The target was a tetratricopeptide repeat protein, or possibly one domain of it, from cyanobacteria of the Oscillatoriophycideae.

Target sequence: MAACNNAETLAPNDLNIKDSRGLVRALTGDNKGAIEDFQAFIQGTNNREAEERRQSWINDLENNQNPFTSEELDKLKKESESN

Starting antibody Fv: VH: QVQLQQSGPGLVKPSGTLSLTCAVSGASMNYANLLSWVRQSPGRGLEWIGGILGLGNTNYSPSLKSRVTMSVDQPKNQFSLHLTSVTAADTAVYYCARIEFNRQYWGQGTLVTVSS VL: DIQLTQSPSSLSVSVGDRVTITCRASQASEYSLAWYQQKPGKAPKLLLYAVDKLASGVPSRFSGSGSGTDFTLTISSLQPEDFATYYCQHFGDYFFFGGGTKVEIK

A model of the two together, with the target as the first chain:
Amino acid sequence: MAACNNAETLAPNDLNIKDSRGLVRALTGDNKGAIEDFQAFIQGTNNREAEERRQSWINDLENNQNPFTSEELDKLKKESESN
Amino acid sequence: QVQLQQSGPGLVKPSGTLSLTCAVSGASMNYANLLSWVRQSPGRGLEWIGGILGLGNTNYSPSLKSRVTMSVDQPKNQFSLHLTSVTAADTAVYYCARIEFNRQYWGQGTLVTVSS
Amino acid sequence: DIQLTQSPSSLSVSVGDRVTITCRASQASEYSLAWYQQKPGKAPKLLLYAVDKLASGVPSRFSGSGSGTDFTLTISSLQPEDFATYYCQHFGDYFFFGGGTKVEIK
Repeated sequence: MAACNNAETLAPNDLNIKDSRGLVRALTGDNKGAIEDFQAFIQGTNNREAEERRQSWINDLENNQNPFTSEELDKLKKESESN
Repeated sequence: QVQLQQSGPGLVKPSGTLSLTCAVSGASMNYANLLSWVRQSPGRGLEWIGGILGLGNTNYSPSLKSRVTMSVDQPKNQFSLHLTSVTAADTAVYYCARIEFNRQYWGQGTLVTVSS
Repeated sequence: DIQLTQSPSSLSVSVGDRVTITCRASQASEYSLAWYQQKPGKAPKLLLYAVDKLASGVPSRFSGSGSGTDFTLTISSLQPEDFATYYCQHFGDYFFFGGGTKVEIK
């Protein structure tokens, strides 16, 4: 009974919260927590490009590489503005 | 090179509003940066005031939340602190900071004195 | 809220000494923890991030360790430029600092 209330939809605000927390976790070196948050974002999005970007970040973080160059952060800003 | 330059008045009257601005050079301001304000009362330790986290969300220290706001002016590449209803207890050196993984950039510090 | 308690609040030490500073979290967490050095009149300088990783340009005599509630900054052989105040900070729901540890010349 109780498990069906969020199977398909997270509020857009909830996805943005997880994505923002993931960025904070990654930018402060909490790679495990960041990966969890980005995986949750991927599960809730229908945007293929956004999904592929977070998957690329996850791969980098799993290899102890920082995906967040100034260029990547500028791309993320443009993504946010498109919404 | 990323640099943070602070500006704003060093003297504020009691009950007034403390307002500081941090200008960022050498990097774009965007929502994915970790931007924060930190203060240090004379002879005491560092106190985190709050920040702009993730995709532009603000988060404030619970002890200051009712009096603090922070904002970003992206065209000017600046972010700001406003602290209302100040008292002598708010006299401190105020720092802005930008956190990027294994690097952090700090402003030079601004002494703000709350006095009549 | 996770509070940080640093100890000791101050140390009197000599050049060459091994220095150990502790930071205790009020509850166990997997939150990232950083260490800072601050000299009078200057902004804090990042020493360590993610508990045990050296920031760029920081000498290898600085090291960090810890897990759960207990975290440690170690200076293996204190140098004259290491007399300063040291802070821990965690990056959880709030970015609170510890109370600081002043390292002074004996």

The site covered a helical stretch from Ser20 to Thr28, the loop at Gly29 and Asp30, and a neighboring surface running from Trp57 to Leu76. Antibody residues carry H: (heavy) or L: (light), target residues have no prefix, and numbering is sequential along each chain. All structures and changes in binding were computed, not measured.

## Step 1: Light position 91

L:F91Y, in CDR-L3, made binding far less likely, by the model. L:Phe91 had rested against Thr28, whereas the tyrosine variant could not be placed reliably. The added hydroxyl may have lacked room or a partner.

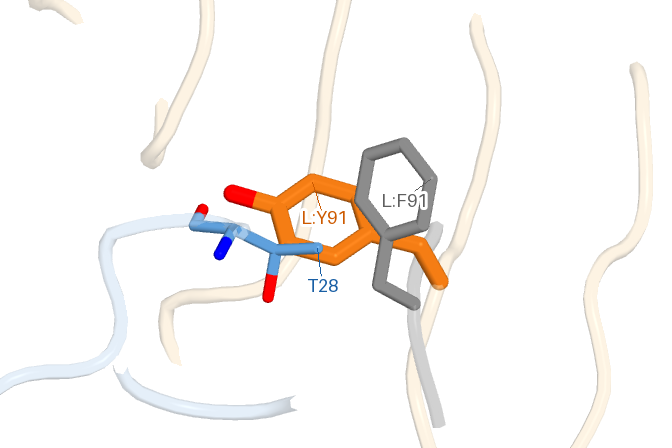
L:F91Y overlaid on the earlier pose near Thr28, with the old side chain gray, the new one orange and target residues blue. Only one of the repeated predictions is pictured each time, with dashes for its possible hydrogen bonds; the text goes by what most predictions agree on, which may be fewer bonds.

## Step 2: Heavy position 33

With H:N33L, in CDR-H1, the predicted chance of binding hardly moved. The asparagine had no lasting contact, and leucine only grazed Leu27. The binder shifted, and H:Phe101 traded Asn66 for Asn31. The edit was not kept.

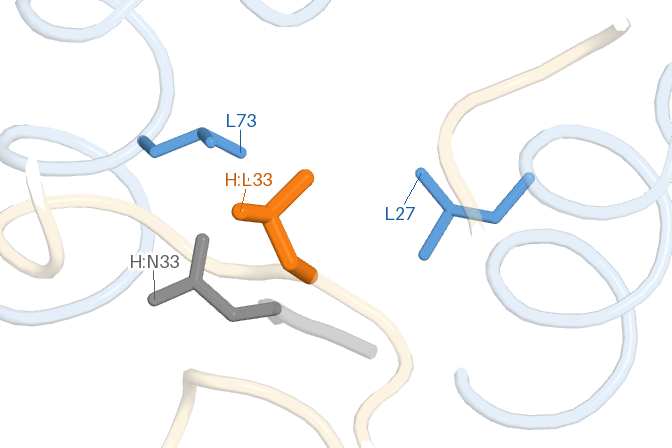
H:N33L with Leu27 and Leu73.

## Step 3: Heavy position 31

H:Y31D, in CDR-H1, was more likely to bind, by the model, and became the best design so far. Tyrosine had made no consistent contact. Aspartate brushed Leu73, while the pose moved and H:Ala32 lost its packing there. These contacts did not explain the gain.

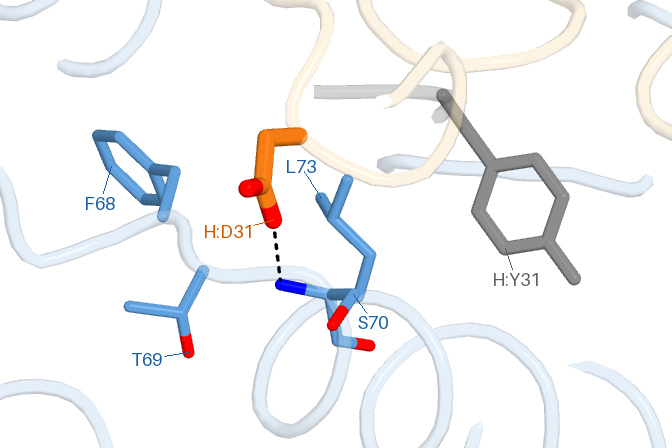
H:Y31D in the new pose, with Phe68, Thr69, Ser70 and Leu73.

## Step 4: Light position 53

The model rated L:K53V, in CDR-L2, less likely to bind. Lysine had just reached Gly29, but valine lost touch and the binder moved. A long, polar side chain probably suited this loop better.

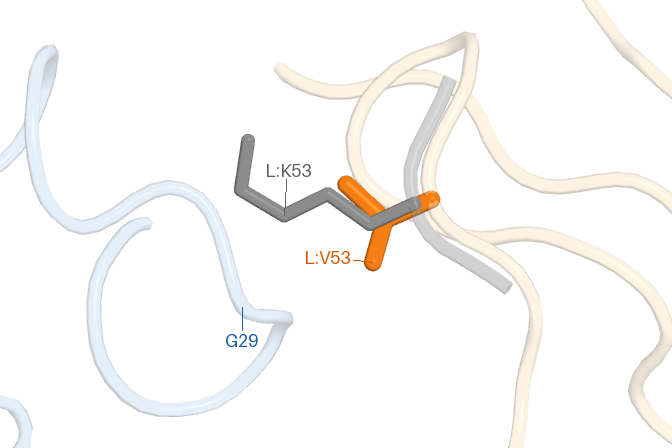
L:K53V with Gly29.

## Step 5: Heavy position 34

H:L34E, in CDR-H1, left the design much less likely to bind, by the model. Leucine had leaned on Leu27, and with glutamate no dependable pose emerged. Burying a charge beside a hydrophobic side chain was the likely cost.

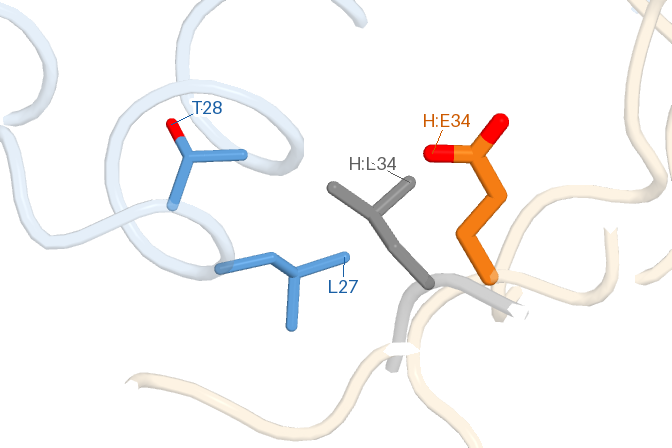
H:L34E with Leu27 and Thr28.

## Step 6: Edits across both chains

H:A32F, H:N59M, H:Q104E and L:E30D together made binding more likely, by the model, and all were carried forward. H:Ala32 had only skimmed Leu73, whereas phenylalanine nestled among Leu23, Trp57, Phe68 and Leu73, a hydrophobic cluster well suited to an aromatic ring.

Heavy positions 59 and 104 stayed off the target. In CDR-L1, L:Glu30's backbone hydrogen bond to Arg25 gave way to faint contacts between L:Asp30 and the target's Arg25 and Asp30. The ring was a plausible contributor, but this step could not separate the edits.

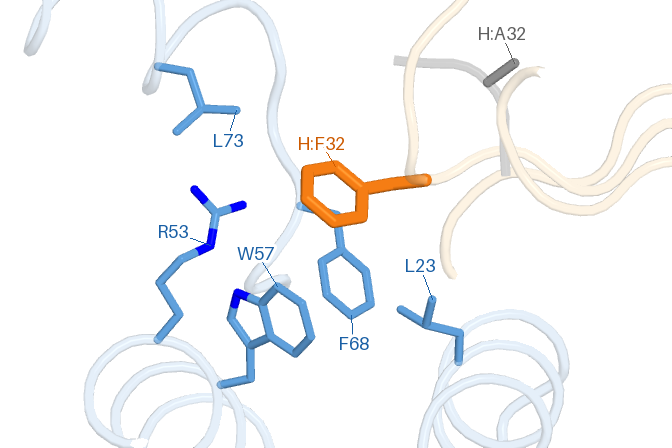
H:A32F in the new pose, with Leu23, Arg53, Trp57, Phe68 and Leu73.

## Step 7: CDR-H1, CDR-H2 and CDR-L1

Combining H:N33V, H:L34F, H:M59L and L:S32G lowered the modelled likelihood of binding. H:Val33 grazed Leu27 as asparagine had, and H:Leu59 remained out of contact. H:Phe34 pressed on Val24, replacing light contacts with Val24, Leu27 and Thr28. L:Gly32 gave up serine's packing and backbone-directed hydrogen bond at Thr28.

The binder shifted, gaining contacts at Thr28, Glu72 and Leu76, but L:Tyr49 and L:Lys53 released Gly29. No single edit could be blamed.

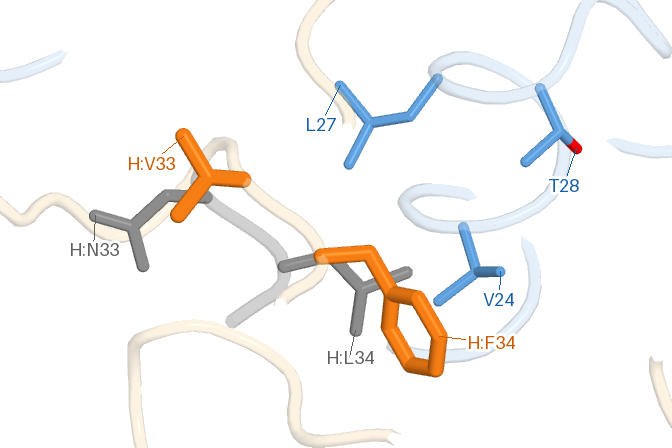
H:L34F and H:N33V with Val24, Leu27 and Thr28.

## Step 8: Heavy position 34

On its own, H:L34F was far less likely to bind, by the model. The ring again met Val24 and the pose moved. H:Phe32 slid from Trp57 and Phe68 toward Leu76, and H:Asn57 lost a hydrogen bond to Ser20. New contacts with Lys77 and Asp30 did not compensate. The extra bulk seemed to disturb neighboring packing.

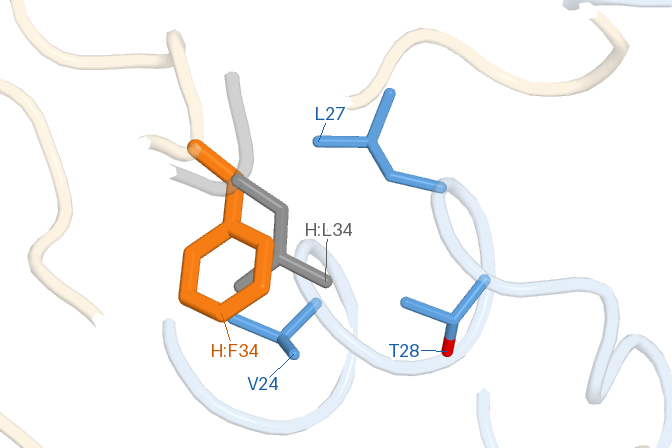
H:L34F in the new pose, with Val24, Leu27 and Thr28.

## Step 9: Aromatic residues in both chains

A design carrying H:F32Y, H:F101I, L:Y49F and L:F95L was rated much less likely to bind. In CDR-H3, H:Phe101 had spanned Ala26, Leu61 and the loop from Gln65 to Phe68. Isoleucine kept only Ala26 and Asn66, adding Leu27.

In the shifted pose, H:Tyr32 missed Leu73, L:Leu95 lost Val24, and H:Ile99 left Leu27, although framework residue L:Phe49 still met Gly29. Reduced hydrophobic coverage was a reasonable explanation, with each edit's share unknown.

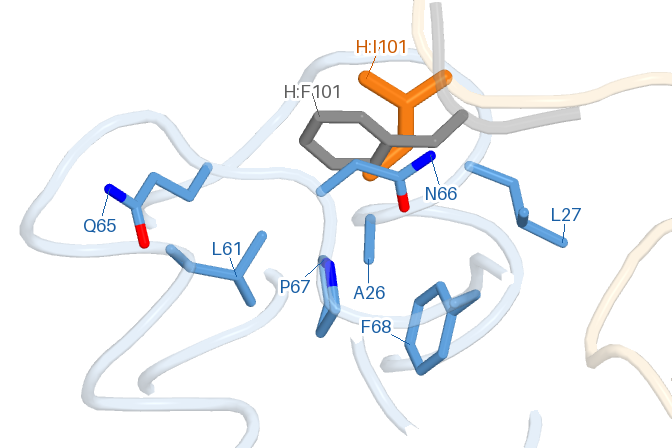
H:F101I with Ala26, Leu27, Leu61 and the Gln65–Phe68 loop.

## Step 10: Light position 92

After L:G92D, in CDR-L3, binding was about as likely as before, by the model, so glycine stayed. Aspartate approached Arg21 and Arg25, which glycine had not, but formed no salt bridge. Gains elsewhere at Asp30, Glu72 and Leu76 apparently balanced losses at Leu27, Thr28 and Gly29.

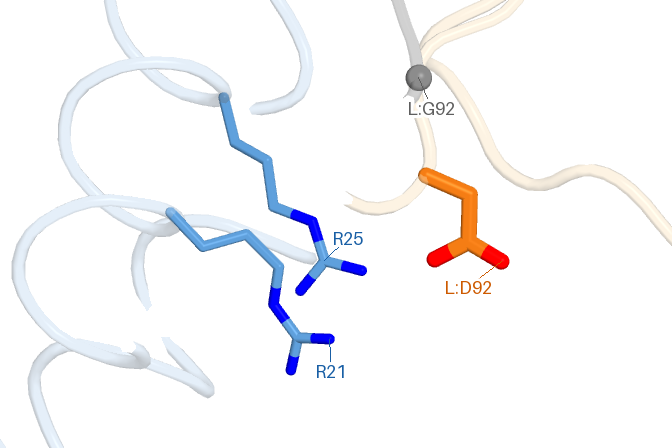
L:G92D with Arg21 and Arg25.

## Step 11: Heavy position 32

H:F32S sharply reduced the predicted chance of binding. Serine retained Phe68 but lost Leu23, Trp57 and Leu73, and the binder moved. This single edit supported the idea that the cluster needed a large hydrophobic partner.

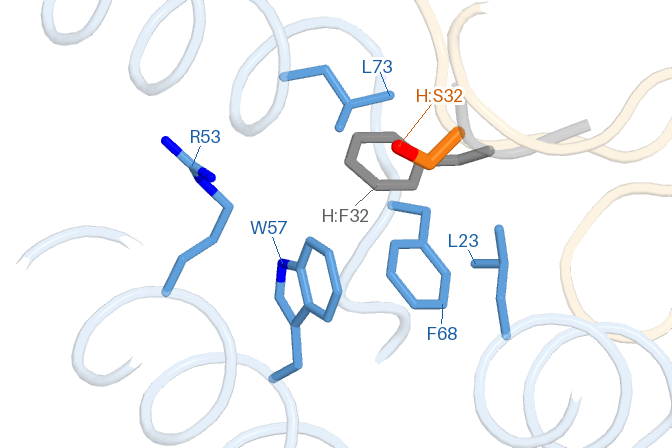
H:F32S with Leu23, Arg53, Trp57, Phe68 and Leu73.

## Step 12: Heavy position 99

Binding became less likely with H:I99M, in CDR-H3, according to the model. Isoleucine had sat against Leu27, while methionine met Thr28 instead, and H:Phe32 picked up Leu76. The compact, branched side chain probably fitted better than a flexible one.

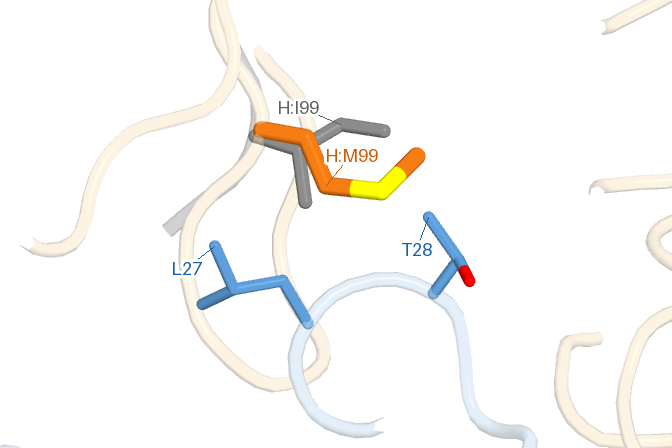
H:I99M in the new pose, with Leu27 and Thr28.

## Step 13: Heavy-chain rings and CDR-L1

H:F32W, H:L53Y, L:D30N and L:Y31S yielded a design far less likely to bind, by the model. H:Trp32 exchanged Trp57 for Leu76. In CDR-H2, H:Tyr53 kept leucine's contacts with Ser20 and Leu23 but lost Val24. L:Asn30 remained peripheral, and L:Ser31 replaced tyrosine's packing against Arg21 with a hydrogen bond to Asp30.

The pose changed, and H:Phe101 withdrew from Pro67 and Phe68. The larger rings may have crowded the site, though neither was tested alone.

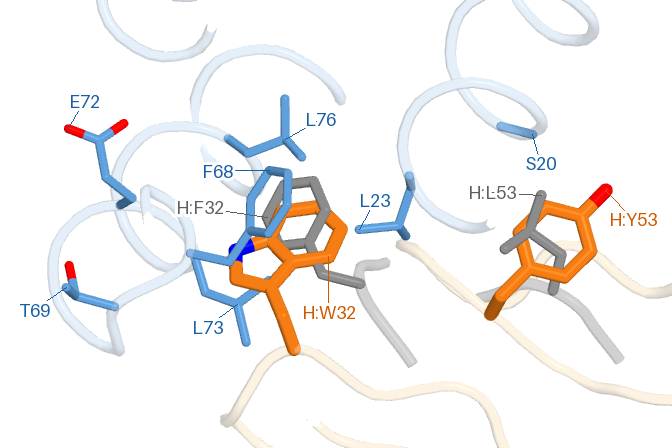
H:F32W and H:L53Y with Ser20, Leu23, Phe68, Glu72, Leu73 and Leu76.

## Step 14: Light position 29

L:S29I, in CDR-L1, was more likely to bind, by the model, and became the best design so far. Neither side chain held a target contact, so the effect was presumably indirect, perhaps through loop shape. L:Asp30 now lay against Arg25, though also near the like-charged target Asp30, with which L:Tyr31 gained a backbone hydrogen bond. L:Ser32 lost its bond to Thr28's backbone but still hydrogen-bonded to that residue.

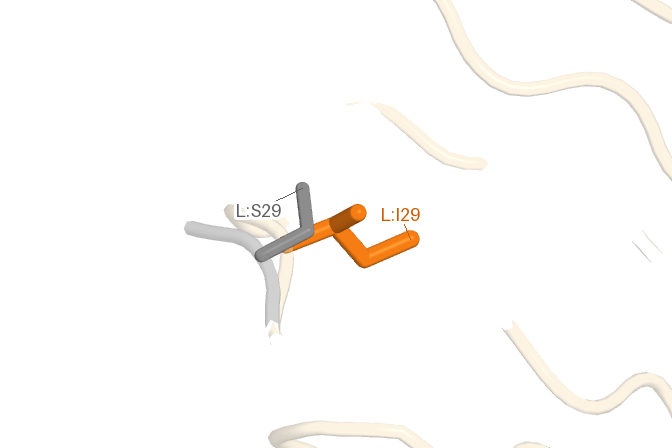
L:S29I in the new pose, with no target residue near enough to draw.

## Step 15: CDR-H2 and the light chain

The model judged H:L53V, L:Y31R, L:S32K and L:Y49T together less likely to bind. H:Val53 preserved leucine's contacts. L:Arg31 lost tyrosine's hold on Asp30, and L:Lys32 swapped the Thr28 hydrogen bond for a salt bridge to Asp30. L:Thr49 left Gly29 and bonded to Thr28's backbone.

The binder shifted, breaking both L:Asp30's salt bridge with Arg25 and the backbone hydrogen bond between H:Asn102 and Leu27. The new interactions apparently did not repay these losses.

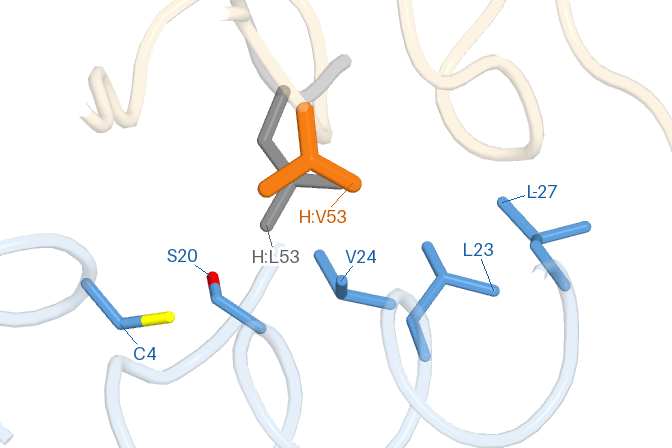
H:L53V with Ser20, Leu23, Val24 and Leu27.

## Step 16: Heavy position 34

Tried on the design carrying L:Ile29, H:L34F made binding less likely, by the model. Leucine had lightly touched Val24, Leu27 and Thr28, whereas the ring only skimmed Leu27. H:Phe32 lost Leu23 and H:Ile99 lost Leu27, again suggesting that bulk here unsettled the neighbors.

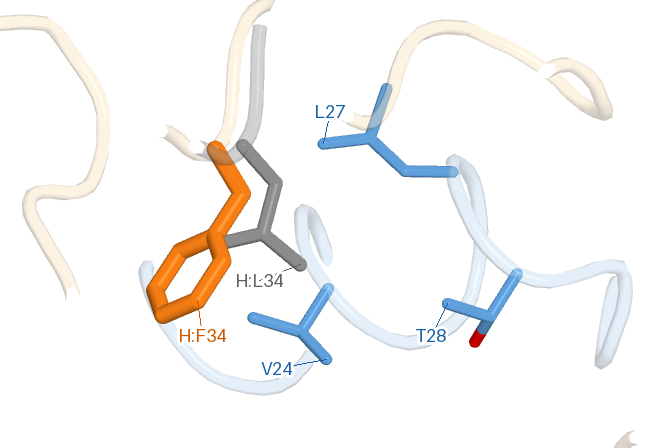
H:L34F with Val24, Leu27 and Thr28.

## Step 17: Light position 32

L:S32G alone lowered the predicted likelihood of binding. Glycine lost the hydrogen bond to Thr28 and merely brushed Asp30. L:Asp30's packing against Arg25 and L:Tyr31's backbone bond to Asp30 also disappeared, so serine may have helped steady the loop.

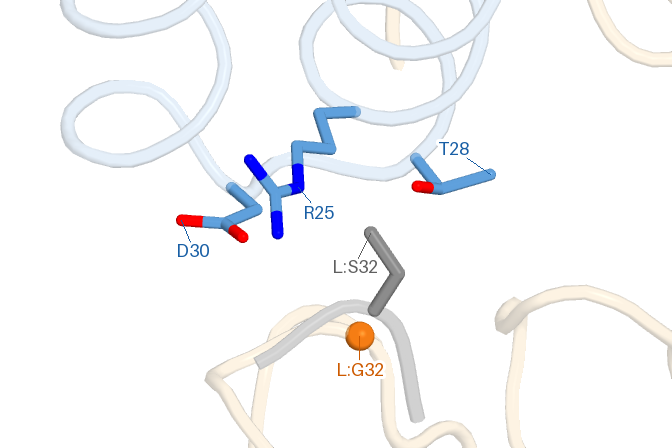
L:S32G with Arg25, Thr28 and Asp30.

## The resulting design

The best design overall came from step 14 and carried H:Y31D, H:A32F, H:N59M, H:Q104E, L:S29I and L:E30D. By the model, it was far more likely to bind than the start, and its interface was confidently predicted.

Final sequences: VH: QVQLQQSGPGLVKPSGTLSLTCAVSGASMNDFNLLSWVRQSPGRGLEWIGGILGLGNTMYSPSLKSRVTMSVDQPKNQFSLHLTSVTAADTAVYYCARIEFNREYWGQGTLVTVSS VL: DIQLTQSPSSLSVSVGDRVTITCRASQAIDYSLAWYQQKPGKAPKLLLYAVDKLASGVPSRFSGSGSGTDFTLTISSLQPEDFATYYCQHFGDYFFFGGGTKVEIK

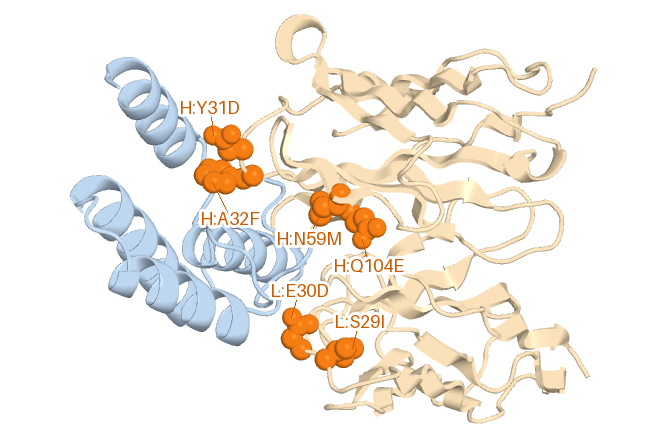
The final complex, with the target pale blue, the binder pale orange and side chains that differ from the start as orange spheres.

## What the predictions favored

The predictions favored a hydrophobic heavy-chain surface. H:Phe32 filled the cluster around Leu23, Trp57, Phe68 and Leu73, and H:Phe101 covered Ala26, Leu61 and the Gln65–Phe68 loop, though its replacement was never tested alone. Aliphatic side chains fitted along the helix: H:Leu53 at Ser20, Leu23 and Val24, with H:Leu34 and H:Ile99 near Leu27, whose backbone bonded to H:Asn102.

On the light chain, they favored L:Phe91 against Thr28, the small hydroxyl-bearing L:Ser32 bonded to it, and the long, polar L:Lys53 at Gly29. L:Phe95 met Val24, L:Asp30 paired with Arg25, and L:Ile29 appeared to support CDR-L1 indirectly.

The changes to avoid, by the model, were charge or an aromatic ring at heavy position 34, a small polar residue at heavy 32, methionine at heavy 99, an added hydroxyl at light 91, and shortening light 32 or 53.